# Minibinder interface with a Geomicrobium response regulator aspartate phosphatase

Target sequence: MAFDRKIIRKLGKWCQSVQNEDVERADGEQRDVEHMLRHCKLTDEAKQYYEIIRFKHDMIKNDLLQNTLLKEKPQRDAMEETSEALDFLYHYMEGNLNYEERNYHASLLHYQTAKLYMKNIRGKKRAALFLQLGENLLKLGQVNLAKTQFNEALHISFGAYDQQNEYKRSQNMLASIQEPKSSPPVYESLLSRSLKRARSTQTNKQPFAFRNGYQYSPLK

Starting binder sequence: DDDDDDDDEEEREVKRQLRKLRAALAGGDVAAAIEALADIVMKSGSIDEARAAFREVARAVPKKFSRS

The target is a response regulator aspartate phosphatase from an unclassified Geomicrobium. The site lies mainly along a helical stretch, where target Leu86, Phe88, Leu89, Tyr90, Tyr92 and Met93 form a largely hydrophobic surface bordered by the charged Glu94, Glu100 and Lys125. The 68-residue minibinder meets it with helices 2 and 3 and a C-terminal loop.

All structures and outcomes here are computed rather than measured, so real binding may differ. Each mutant is made from, and compared with, the best design so far, called the parent.

## Helix 2 and its surroundings

In a word, the prediction for A38K/K64L is worse, and by a large margin. In the parent, Ala38 on helix 2 sits against target Leu89 and Lys125, while binder Lys64 in the loop hydrogen-bonds to target Ser83. The mutant has no reliable placement on the target. Lysine at 38 would bring a positive charge close to target Lys125, and a leucine side chain at 64 cannot hydrogen-bond, so either edit could be responsible.

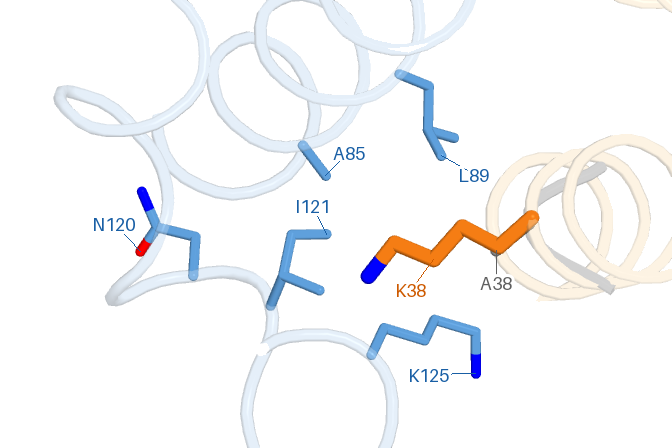
A38K laid onto the parent's pose near target Leu89, Ile121 and Lys125, with the old side chain gray, the new one orange and target residues blue. These views use one predicted model apiece and draw its polar contacts as dashes; the description keeps to bonds found in a majority of the models.

When D3E/I40V/V41A is introduced, the predicted complex is weaker. Binder Asp3 and Ile40 have no consistent contact with the target, but binder Val41 nestles among target Leu89, Tyr92 and Met93. The mutant's position is uncertain. Shrinking valine to alanine probably leaves this hydrophobic patch underfilled, although the edit is not tested alone.

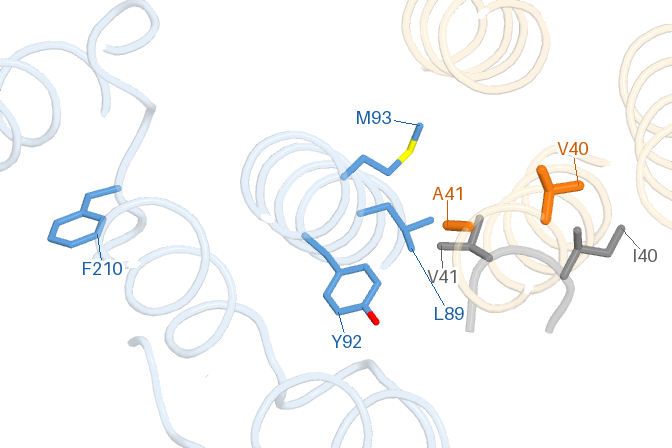
V41A and I40V, with target Leu89, Tyr92 and Met93.

The predicted binding outlook for A38K/S46D/F65Y is strongly negative. In the parent, Phe65 lies against target Leu86 and Asp87, and binder Ser46 has no regular partner. No dependable pose emerges to show what the new residues do. A38K again puts a long, charged side chain beside target Leu89 and Lys125, which makes it a suspect without clearing the loop edits.

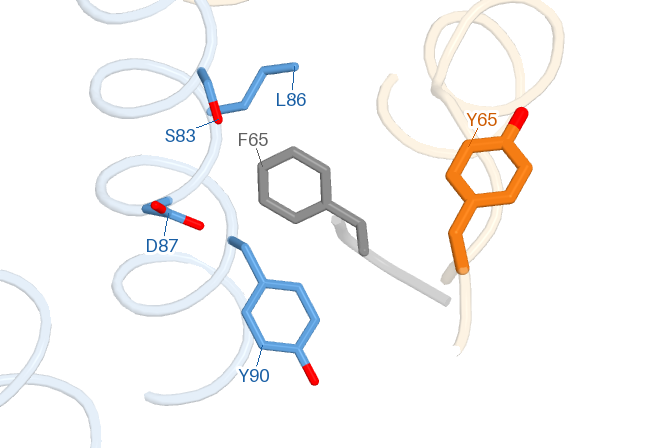
F65Y laid onto the parent's pose, with target Ser83, Leu86, Asp87 and Tyr90.

The short verdict on V41W/K43Q/I47Y is that it is predicted to be far worse. The parent's Ile47, on helix 3, rests on target Asn96, Leu97 and Glu100, while binder Lys43 makes no lasting contact. The mutant cannot be placed with confidence. Tryptophan may be too large for the space that binder Val41 fills among target Leu89, Tyr92 and Met93, and tyrosine at 47 may add crowding.

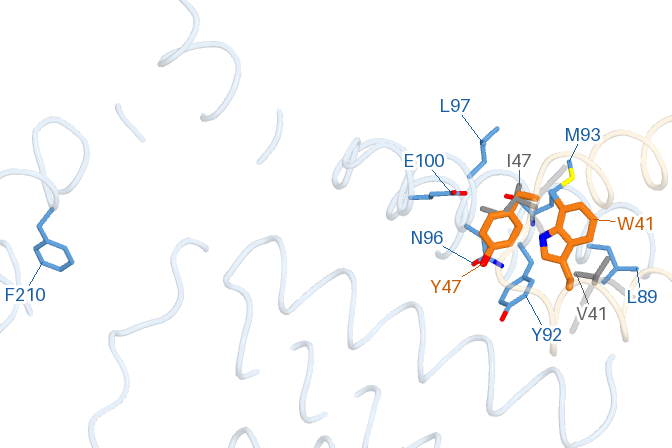
V41W and I47Y, with target Leu89, Tyr92, Met93, Asn96, Leu97 and Glu100.

## The turn into helix 3

With S44E, the modelled complex is about as tight as before, and the edit is not kept. Neither serine nor glutamate at this loop position engages the target steadily. The pose shifts and binder Pro62 comes to rest on target Met79, with no clear net benefit.

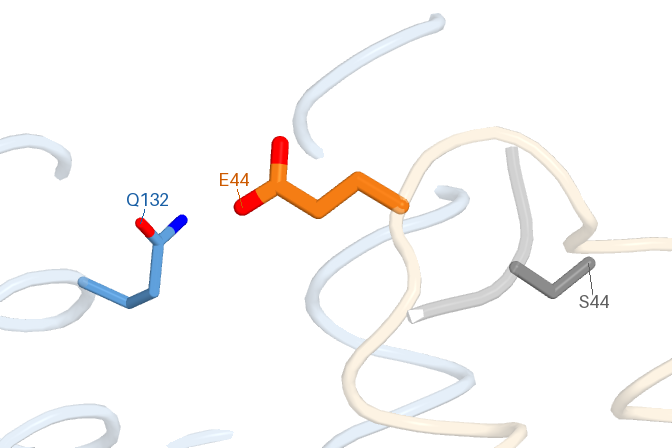
S44E near target Gln132, with the parent laid onto the new pose.

The binding outlook for I47H is computed to be positive, and this mutant becomes the parent. Isoleucine lies against target Asn96, Leu97 and Glu100, whereas histidine keeps only Leu97. The pose shifts, and binder Phe65 loses its packing on target Leu86. These contacts do not explain the gain, though a polar ring may suit this partly polar edge of the site.

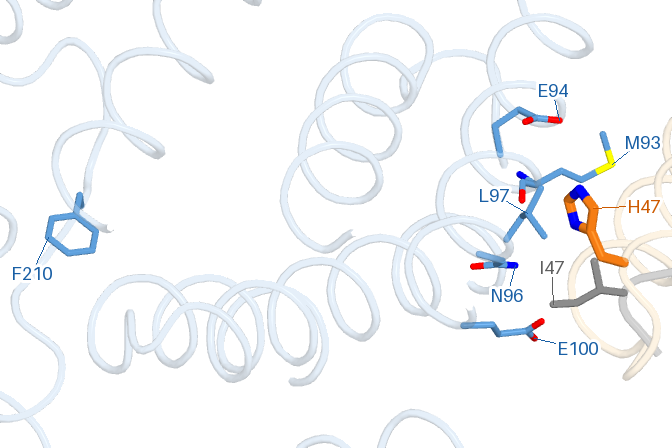
I47H, with target Asn96, Leu97 and Glu100.

## Around target Leu86, Phe88 and Lys125

Summed up briefly, the prediction for M42R/V61Y/F65R is much worse. The parent's Met42 lies against target Tyr92, Lys125 and Ala128. In the binder's loop, Val61 meets target Thr82 and Leu86, and Phe65 only grazes target Met79. The mutant finds no well-defined pose. Arginine at 42 may be repelled by target Lys125, and tyrosine at 61 may be too bulky, but the effects cannot be separated.

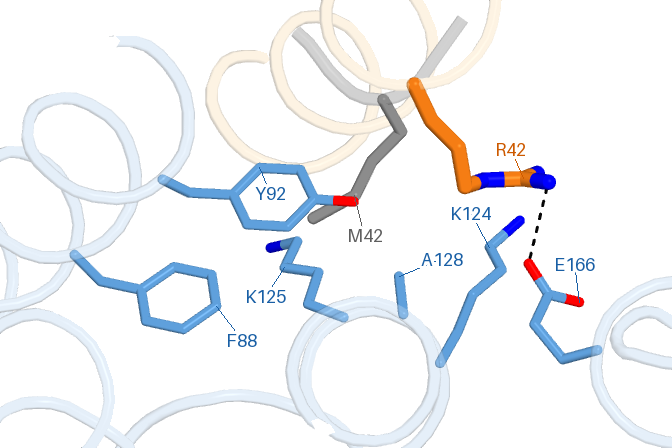
M42R, with target Phe88, Tyr92, Lys125 and Ala128.

When I34T/M42F is introduced, the predicted complex is tighter, and both edits carry forward. Binder Thr34 covers target Thr82 and Leu86, as isoleucine does in the parent. Binder Phe42 keeps methionine's contacts with target Tyr92, Lys125 and Ala128 and also reaches Phe88. Elsewhere, binder Val57 settles against target Leu86. A rigid aromatic ring beside the target's own rings is a plausible source of the gain, but neither edit is tested alone.

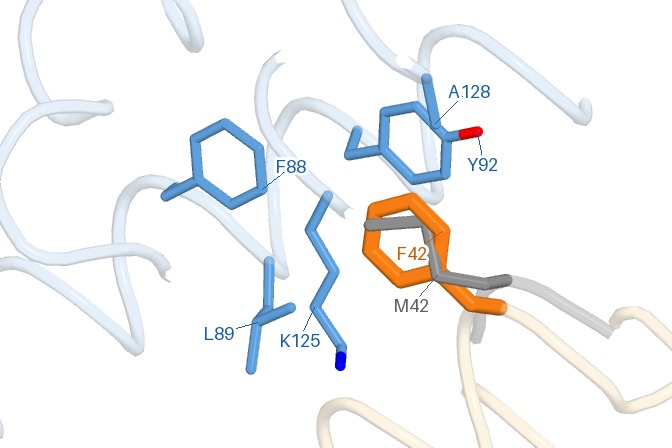
M42F, with target Phe88, Leu89, Tyr92, Lys125 and Ala128.

The predicted binding outlook for A38M is roughly neutral, so the parent stays. Alanine touches target Leu89 and Lys125, and methionine extends to target Phe88 and Ile121 as well. There appears to be room for a long, uncharged side chain here, although the wider contact brings no evident advantage by itself.

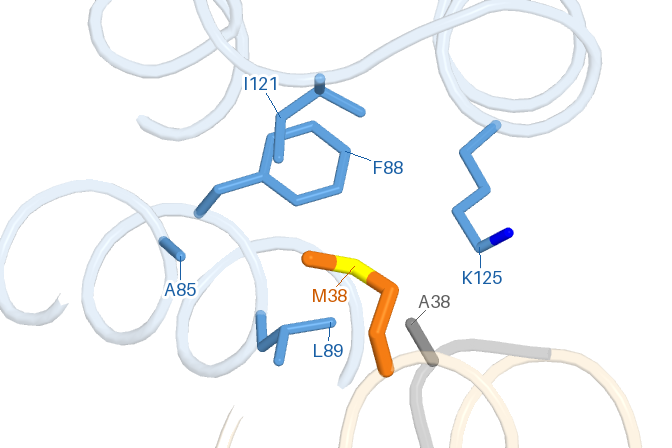
A38M, with target Phe88, Leu89, Ile121 and Lys125.

## The central face at target Leu89 and Met93

In short, A50K/A52S/F54H is predicted to be far worse. On the parent's helix 3, Phe54 covers target Leu86, Tyr90 and Met93. Binder Ala50 just brushes target Met93, and binder Ala52 has no stable contact. The mutant's placement is unresolved. Lysine may not fit beside Met93, or histidine may give up useful hydrophobic packing, and this mutant cannot distinguish the two.

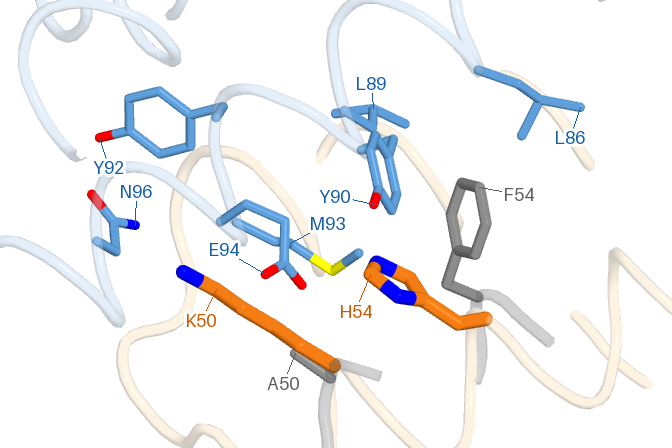
F54H and A50K laid onto the parent's pose, with target Leu86, Tyr90 and Met93.

With A38M/F54H/F65K, the modelled complex is tighter, and all three edits pass into the parent. Binder Met38 adds target Ile121 to alanine's contacts with Leu89 and Lys125. Binder His54 keeps phenylalanine's packing on target Tyr90 and Met93, adds Leu89, and now meets Leu86 through a hydrogen bond to its backbone. At binder position 65, a faint contact with target Ser83 disappears.

Histidine offers both a flat ring and hydrogen-bonding nitrogens, which may suit this spot. Since A38M alone is neutral on the same parent, the gain seems to need at least one of the other edits. The result also suggests that F54H alone does not explain the previous mutant's loss.

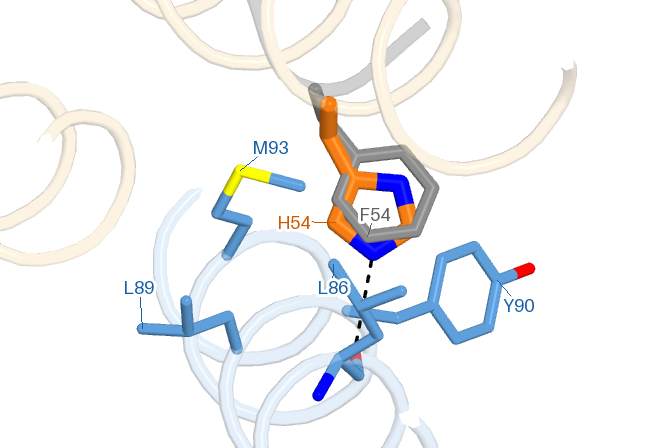
F54H, with target Leu86, Leu89, Tyr90 and Met93.

For L37P, the computed binding outlook is sharply negative. Binder Leu37 lies against target Leu89, and with proline there is no trustworthy pose. Proline removes much of the hydrophobic side chain and lacks the backbone NH used in helical hydrogen bonds, so it probably costs packing and may also distort helix 2.

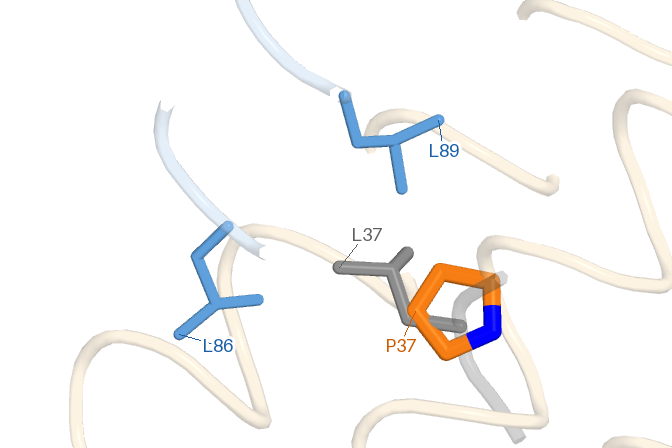
L37P, with target Leu86 and Leu89.

The one-word prediction for E9A/A50K is worse, and the drop is large. Binder Glu9 on helix 1 has no persistent target contact, while binder Ala50 lightly touches target Met93. No convincing pose is found for the mutant. A50K is the likelier cause, as it would push a long, charged side chain toward a hydrophobic surface.

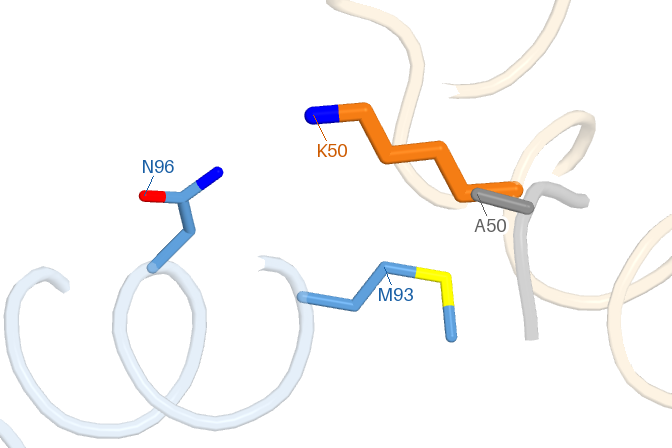
A50K laid onto the parent's pose, with target Met93 and Asn96.

When A50K/A58V is introduced, the predicted complex is much weaker. In the parent, these helix 3 alanines skim target Met93 and Leu86 respectively, and the mutant's pose is too uncertain to interpret. Every mutant carrying A50K fares far worse despite different accompanying edits, which points to the lysine. Valine at 58 may also crowd the interface.

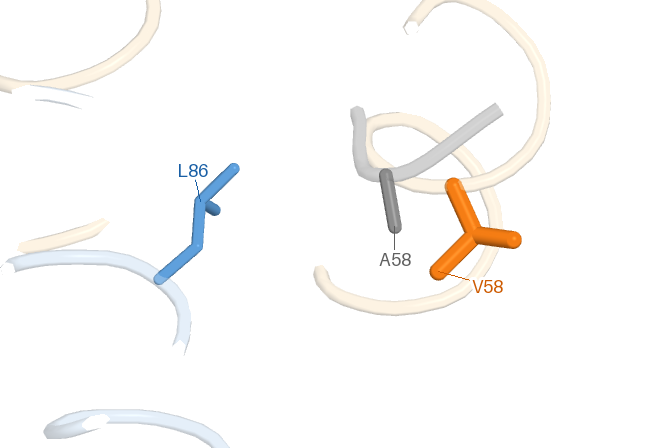
A58V laid onto the parent's pose, with target Leu86.

## The rim and the middle of helix 2

The predicted binding outlook for A31V/R51K/S66A is very negative. In the parent, Arg51 forms a salt bridge with target Glu94, binder Ala31 grazes target Thr82, and binder Ser66 has no steady partner. The mutant adopts a different pose, with its Val31 on target Pro74 and Gln75, its Lys51 just reaching target Glu51, and its Ala66 still unengaged. Lysine keeps the charge but lacks arginine's reach and hydrogen-bonding geometry, so it may hold the original bridge poorly. Valine at 31 could also favor the move.

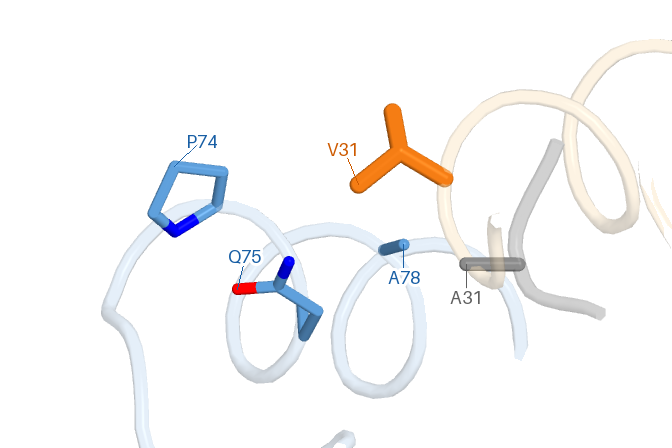
A31V with the parent laid onto the new pose, near target Pro74, Gln75 and Ala78.

Put briefly, the prediction for L37G is far worse. Glycine removes the side chain that rests on target Leu89, and the binder no longer has a clear placement. Like proline, glycine is a poor helix former, so both results at this position fit lost packing, a less stable helix 2, or both.

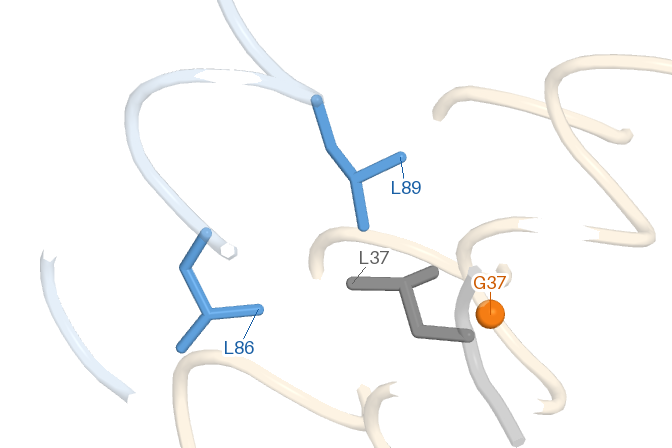
L37G, with target Leu86 and Leu89.

## The whole interface

The best design overall carries I34T/A38M/M42F/I47H/F54H/F65K: DDDDDDDDEEEREVKRQLRKLRAALAGGDVAAATEALMDIVFKSGSHDEARAAHREVARAVPKKKSRS

It is predicted to bind far better than the starting design, and its interface is modelled with confidence. In this complex, binder His47 lies against target Asn96 and Leu97 and hydrogen-bonds to Glu100, while binder Pro62 rests on target Met79.

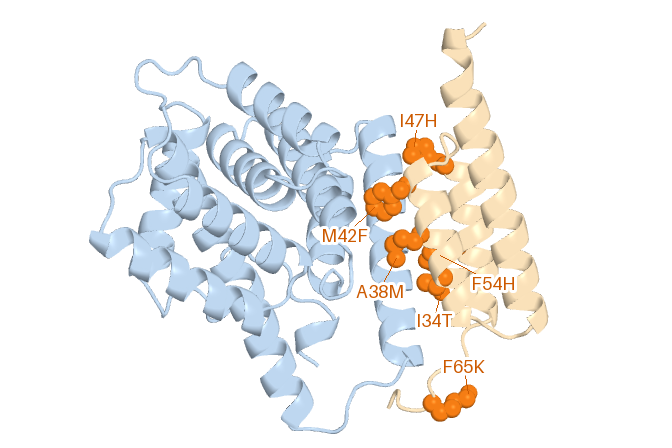
The whole final complex, with the target pale blue, the binder pale orange and side chains that differ from the start as orange spheres.

The predictions favor a binder whose helix 2 presents a hydrophobic face: Leu37 against target Leu89, a medium-sized Val41 among target Leu89, Tyr92 and Met93, and an aromatic Phe42 beside target Phe88 and Tyr92. Binder position 38 accepts alanine or methionine, and position 34 accepts isoleucine or threonine.

On helix 3, they favor histidine at 47 on the polar edge, the only gain traced to a single edit. The best design also has Arg51 paired with target Glu94, a ring at 54 that both packs and hydrogen-bonds, and Val57 against target Leu86.

The clearest things to avoid are proline and glycine at binder position 37. Evidence from combined edits also argues against lysine at 38 or 50, arginine at 42, a much smaller or larger side chain at 41, and disturbing the Arg51 salt bridge.